The target is a cation transporter, with the sequence: MLENFFRTTYLIFNQIKVVHSIPGRLRLFVPNLSNVPEELKKYDDEVKKFILSKKGIKSVEYSYITNKILLYYDPNLISEKEILEWMNKVWKTVINHPELYQNKSLKEIEDNLEVFYDLIKKL

The starting binder is a nanobody, numbered sequentially along its chain: QVQLQESGGGLVQPGGSLRLSCAASGFDFEFYNMYWVRQAPEKGLEWVSTINAVGSTTYYKDSVKGRFTVSRDNAKNTLYLQMNSLKPEDAAQYYCAKRRPGAGYVPRDSVPGLYRGQGTQVTVSS

In silico complex, binder last:
């Protein structure tokens, strides 16, 4: 289950497509979002809070059924390009730190989330 | 500036109860594991309890399991420790703590690598 999640995360990054973009509103297609393990969906509120912690992002909604993410943002604070660059840096940080999730139980990965947060908030 | 302010300590008889609180500010509380550590007079710091950022998993020193309950309210940026069935050996200065920035991985039962508040005194006397 956790191995499939990390494979899914890798695939999602490599296949993210912009479906619609206007200033302040960005819709993305994220293949394999429907493959997120059920046990990790309980963290939806925390994932949304993390995304909303990025200055300029106003709201985020996503669907495990449609594989789409809808972002509203303040174009005076952050651009579409900056959002996509930030998502790319976040993904690179995840794949460059396998020691935080490979061969770890769910509890051990949860204990390491603060380390991910520290690494990513500096991006 | 990270600030951790403990409160709720006091004097209690053996078998009594206390509830400690820790008000946190200066960091994004909901993204950090939180710790309780304690120090008795002329002794080193001792790990007591840890709660993960979400509040879904808690860890306890063996000697306090079943008697102490750690919890957090992320909306209020507050950490709690409910202490029941207190024993003389529990008397100590209790500190709320979090992982220091840049410390890397800190084990769930760690004392090194933590940033602590000023503490609150718990005294147990018959």

All structures and binding effects described here are computed predictions rather than measurements.

## Lysine at 32

What happens when the binder's CDR1 takes the replacement Y32K?

Predicted affinity is lower, so the starting design stays. Y32 lies against target E114, Y117 and D118 and hydrogen-bonds to D118 and K121. The lysine cannot be placed reliably, so the loss of those contacts is only a likely explanation.

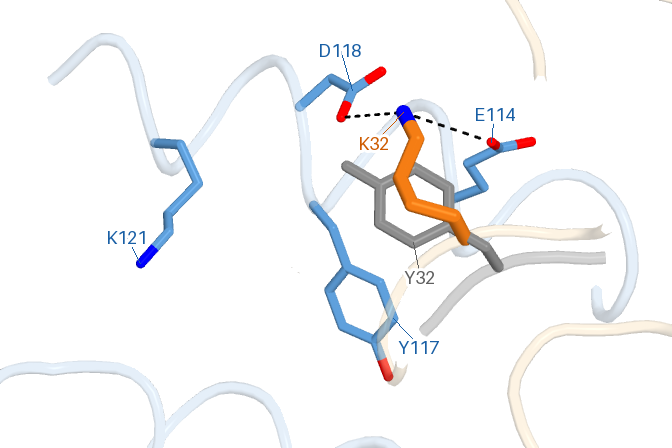
Y32K beside target E114, Y117, D118 and K121, with the old side chain gray, the new one orange and target residues blue. Here and below, any dashes link polar atoms that lie close in one sampled model; the discussion ignores those that don't recur across predictions.

## Arginine at 57

How does the starting design respond to T57R in CDR2?

This variant is expected to be a stronger binder and becomes the best design so far. The threonine rests against target K107, whereas the arginine forms a salt bridge with target E46. The whole binder also shifts: its F31 reaches target S53, Y105 meets target E108 and R108 pairs with target D111, while R99 loses its polar bonds to target E114. The gain may reflect both the new charge pair and the new pose.

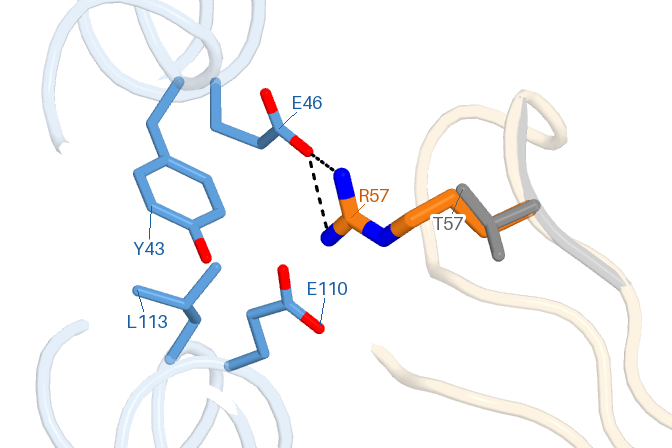
T57R near target Y43, E46, E110 and L113, with the old binder laid onto the new pose.

## Serine at 57

What does R57S do at the same binder position?

It is predicted to weaken binding greatly, and R57 stays. Serine is short and uncharged and makes no lasting contact with the target. Binder R99 regains its salt bridge with target E114, but that apparently cannot make up for losing the one to E46.

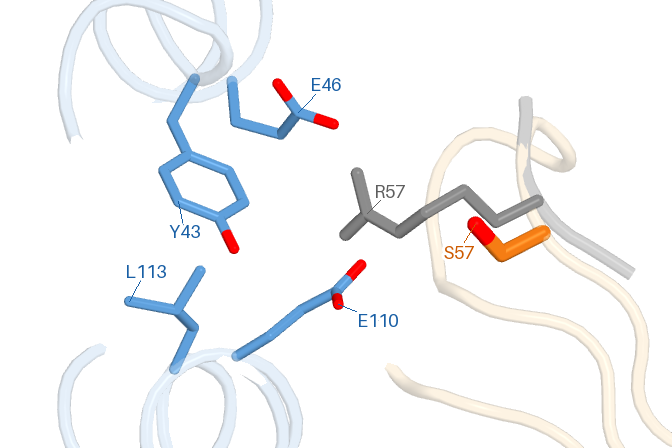
R57S with target Y43, E46, E110 and L113.

## Leucine at 31

How does F31L, in the binder's CDR1, compare with the best design so far?

It ranks lower and is dropped. Leucine touches the same target residues as phenylalanine, K49, S53 and Y117, though a flat ring may fit them better. Nearby, binder D28 and Y32 lose contacts with target Y117, and E30 loses its salt bridge to target K49, although other salt bridges form.

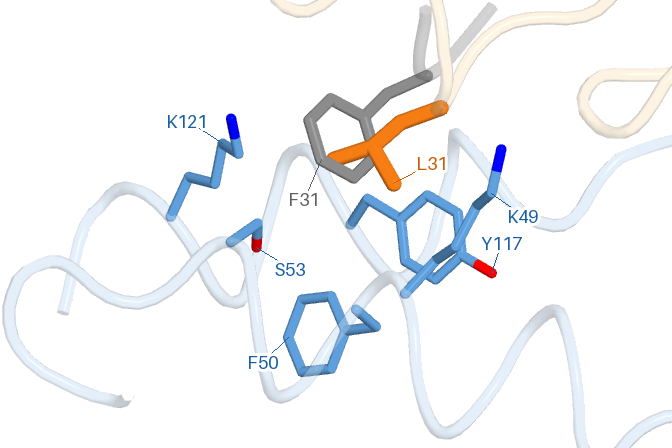
F31L among target K49, F50, S53, Y117 and K121.

## Arginine at 55

What follows when G55R adds a side chain to the binder's CDR2?

The variant is predicted to bind more tightly, and G55R is carried forward with T57R. Glycine has no steady partner, but arginine lies along target Y43, hydrogen-bonds to the backbone of K42 and uses its own backbone to bond to E46. Binder N52 and V54 gain contacts too. Together these seem to outweigh the losses, which include the salt bridge from binder R57 to target E46.

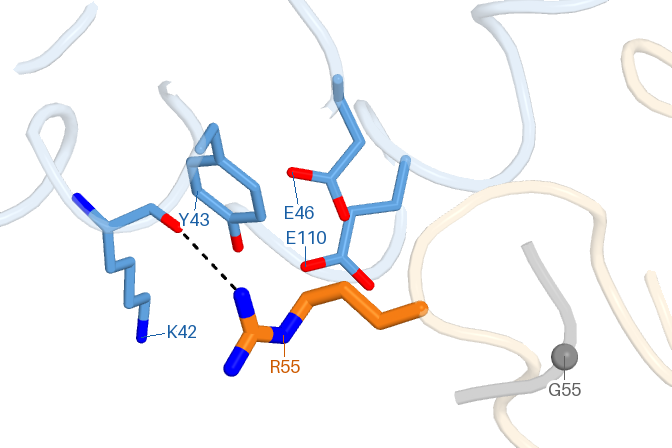
G55R near target K42, Y43, E46 and E110, with the old binder superimposed on the new pose.

## Phenylalanine at 54

Does V54F, next door on the binder, make a difference?

Predicted affinity is about the same, so V54 remains. Valine sits against target Y43, E46, E110 and L113, while phenylalanine keeps only E46 and L113. The site appears to tolerate a larger nonpolar group without rewarding it.

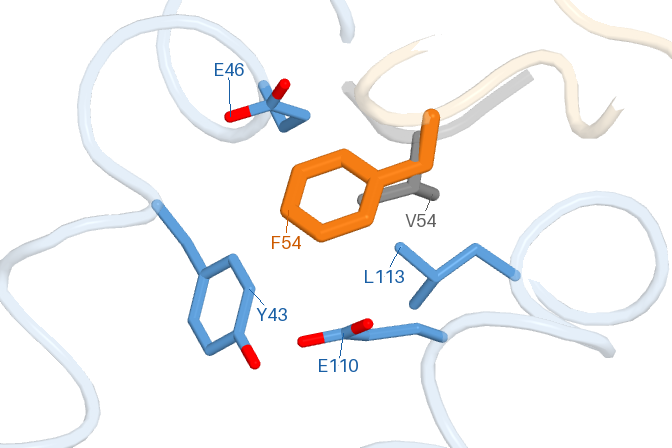
V54F with target Y43, E46, E110 and L113.

## Leucine at 105

What is the effect of Y105L in the binder's CDR3?

It is predicted to strengthen binding and joins the best design so far. Tyrosine contacts target N112, and leucine keeps that contact while adding V115. Its branched, nonpolar side chain may suit the target valine better.

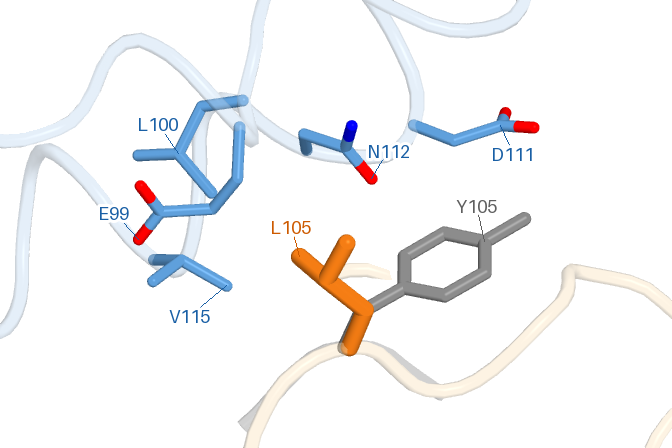
Y105L beside target E99, L100, D111, N112 and V115.

## Serine at 105

And if L105S makes this binder position small and polar?

The variant ranks about level, and L105 is kept. Serine exchanges leucine's packing against target N112 and V115 for a hydrogen bond to N112. The two interactions may be of similar value, which suggests that touching V115 from here is optional.

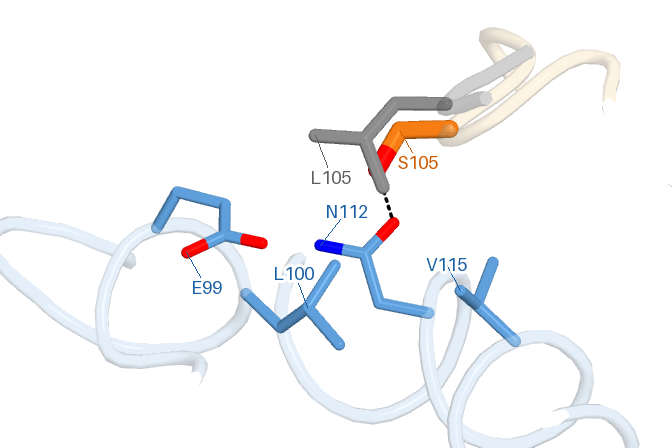
L105S beside target E99, L100, N112 and V115.

## Leucine at 31 revisited

How does F31L fare now that the binder carries R55 and L105?

It is expected to be a much weaker binder, so F31 stays. The ring now contacts target K49, F50, S53 and Y117, and leucine reaches only K49 and Y117. Binder D28 also leaves target Y117 for a salt bridge with K121. Poorer coverage of this patch may explain why the same replacement costs more than before.

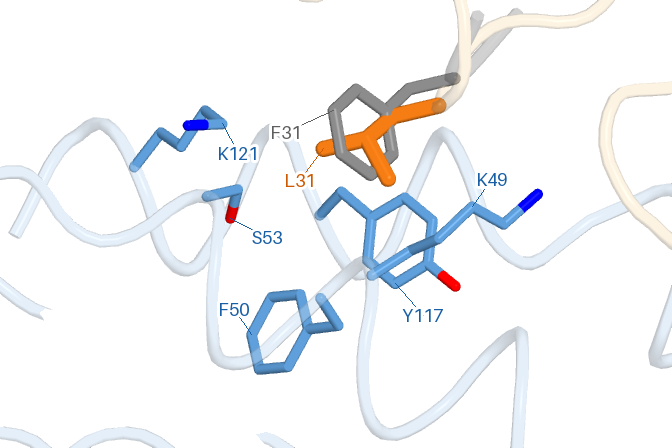
F31L with target K49, F50, S53, Y117 and K121.

## Tryptophan at 52

What comes of N52W in the binder's CDR2?

Predicted affinity is far lower, and N52 is retained. Tryptophan hydrogen-bonds to target D111, as asparagine does, and also presses against it, so its own contacts do not explain the drop. Its bulk may disturb other binder residues, since N33 loses its bond to the backbone of target D111 and R108 no longer packs against that residue.

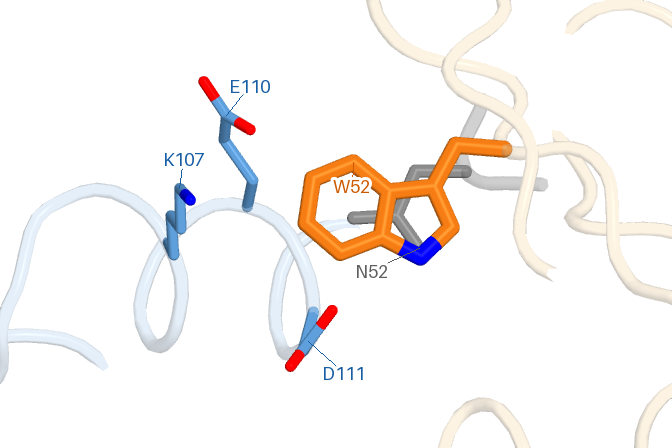
N52W near target K107, E110 and D111.

## Lysine at 57

What does R57K, which preserves the binder's charge, do?

This variant is predicted to bind more weakly and is set aside. By now R57 lies against target E110 and forms a salt bridge with it, close to the target's positive K42 and K107. Lysine only grazes E110, and hydrogen bonds from binder N33 to target E114 and from binder R55 to target K42 disappear. Charge alone does not seem to be enough.

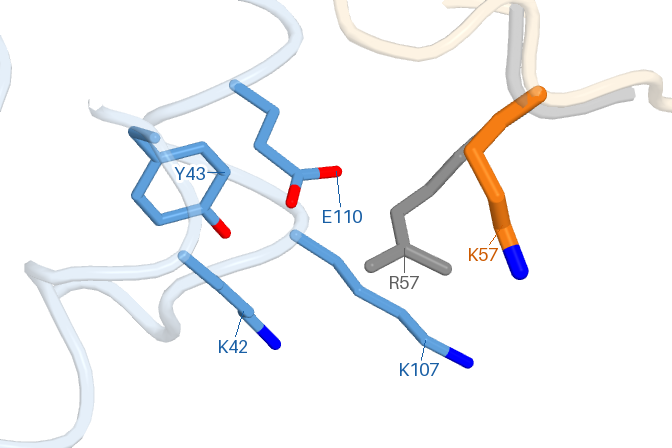
R57K among target K42, Y43, K107 and E110.

## Threonine at 57

What if R57T restores the binder's original residue?

Predicted binding is essentially unchanged, and R57 stays. Threonine only brushes target K107 and E110, giving up the salt bridge but also avoiding repulsion from the target's lysines, and these effects may cancel. Arginine seems to matter less here now that binder R55 is present and the bridge to target E46 is gone.

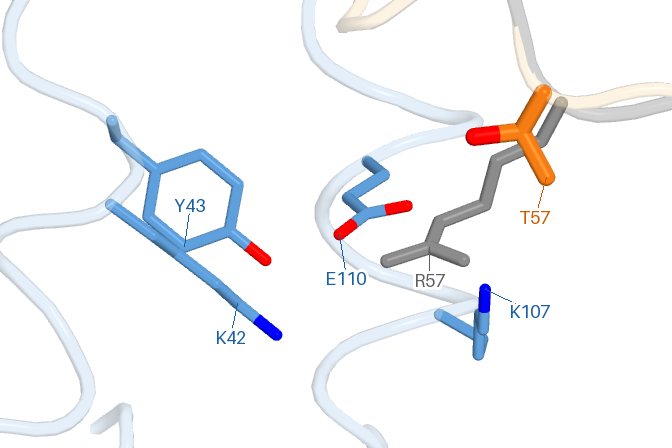
R57T among target K42, Y43, K107 and E110.

## Glutamine at 54

How does the binder respond to the polar replacement V54Q?

It ranks far lower, so V54 is kept. Glutamine makes only glancing contact with target E46, E110 and L113 and none with Y43. Binder R55 also loses its hold on target K42 and Y43. Since phenylalanine is tolerated, the likely problem is polarity rather than size.

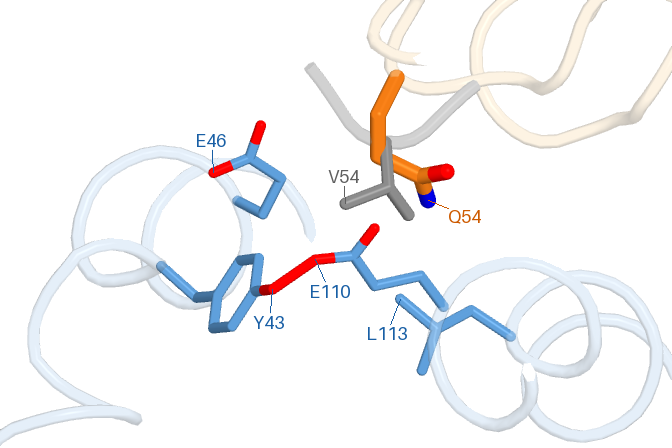
V54Q with target Y43, E46, E110 and L113.

## Phenylalanine at 55

What happens when R55F trades a binder charge for a ring?

The variant is expected to bind about equally well, and R55 remains. Phenylalanine lacks the hydrogen bonds to target K42 and E46 but rests against K42, Y43 and E110. Broader packing can apparently stand in for the polar contacts.

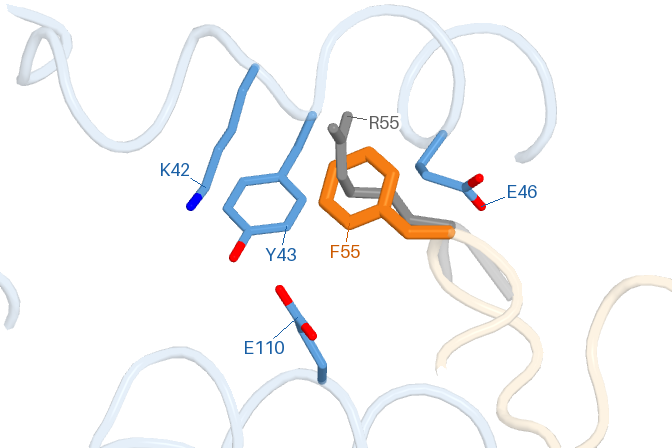
R55F near target K42, Y43, E46 and E110.

## Glutamine at 31

What does F31Q do in the binder's CDR1?

It is predicted to weaken binding sharply and is not adopted. Glutamine keeps contact with target Y117 but loses K49, F50 and S53, and binder E30 also lets go of target K49. Together with the leucine variants, this suggests that the patch prefers a broad aromatic surface.

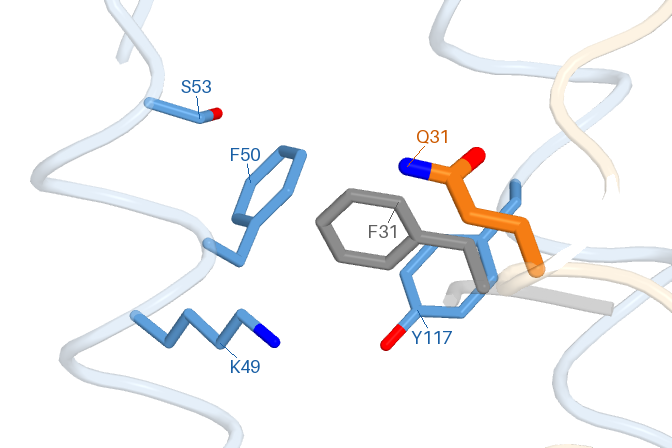
F31Q with target K49, F50, S53 and Y117.

## What the predictions favor

The best design overall combines G55R, T57R and Y105L. It ranks far higher than the start, and its interface is predicted with moderate confidence.

Its sequence is: QVQLQESGGGLVQPGGSLRLSCAASGFDFEFYNMYWVRQAPEKGLEWVSTINAVRSRTYYKDSVKGRFTVSRDNAKNTLYLQMNSLKPEDAAQYYCAKRRPGAGLVPRDSVPGLYRGQGTQVTVSS

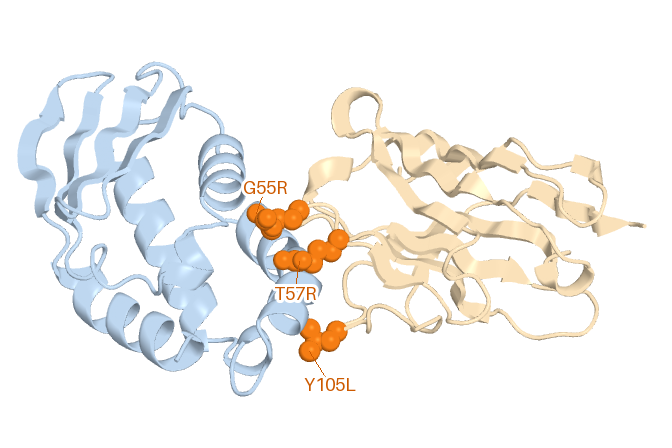
The final complex, with the target pale blue, the binder pale orange and the side chains that differ from the start as orange spheres.

In CDR1, the predictions favor aromatic residues: F31 against target K49, F50, S53 and Y117, and probably Y32, which bonds to target D118 and K121. In CDR2, they favor a nonpolar residue at 54 beside target L113, a compact asparagine at 52 facing target D111, and a large side chain at 55, arginine or phenylalanine, that reaches target Y43. Arginine at binder position 57 helps while 55 is glycine, but threonine does about as well in the final design.

In CDR3, leucine or serine suits position 105, next to target N112. Binder R99 and R108 pair with the target's acidic D111, E114 and D118, though no variant tests them.

The predictions argue against leucine or glutamine at binder position 31, lysine at 32, tryptophan at 52, glutamine at 54, and lysine or serine at 57, although serine is tried only before R55 is in place.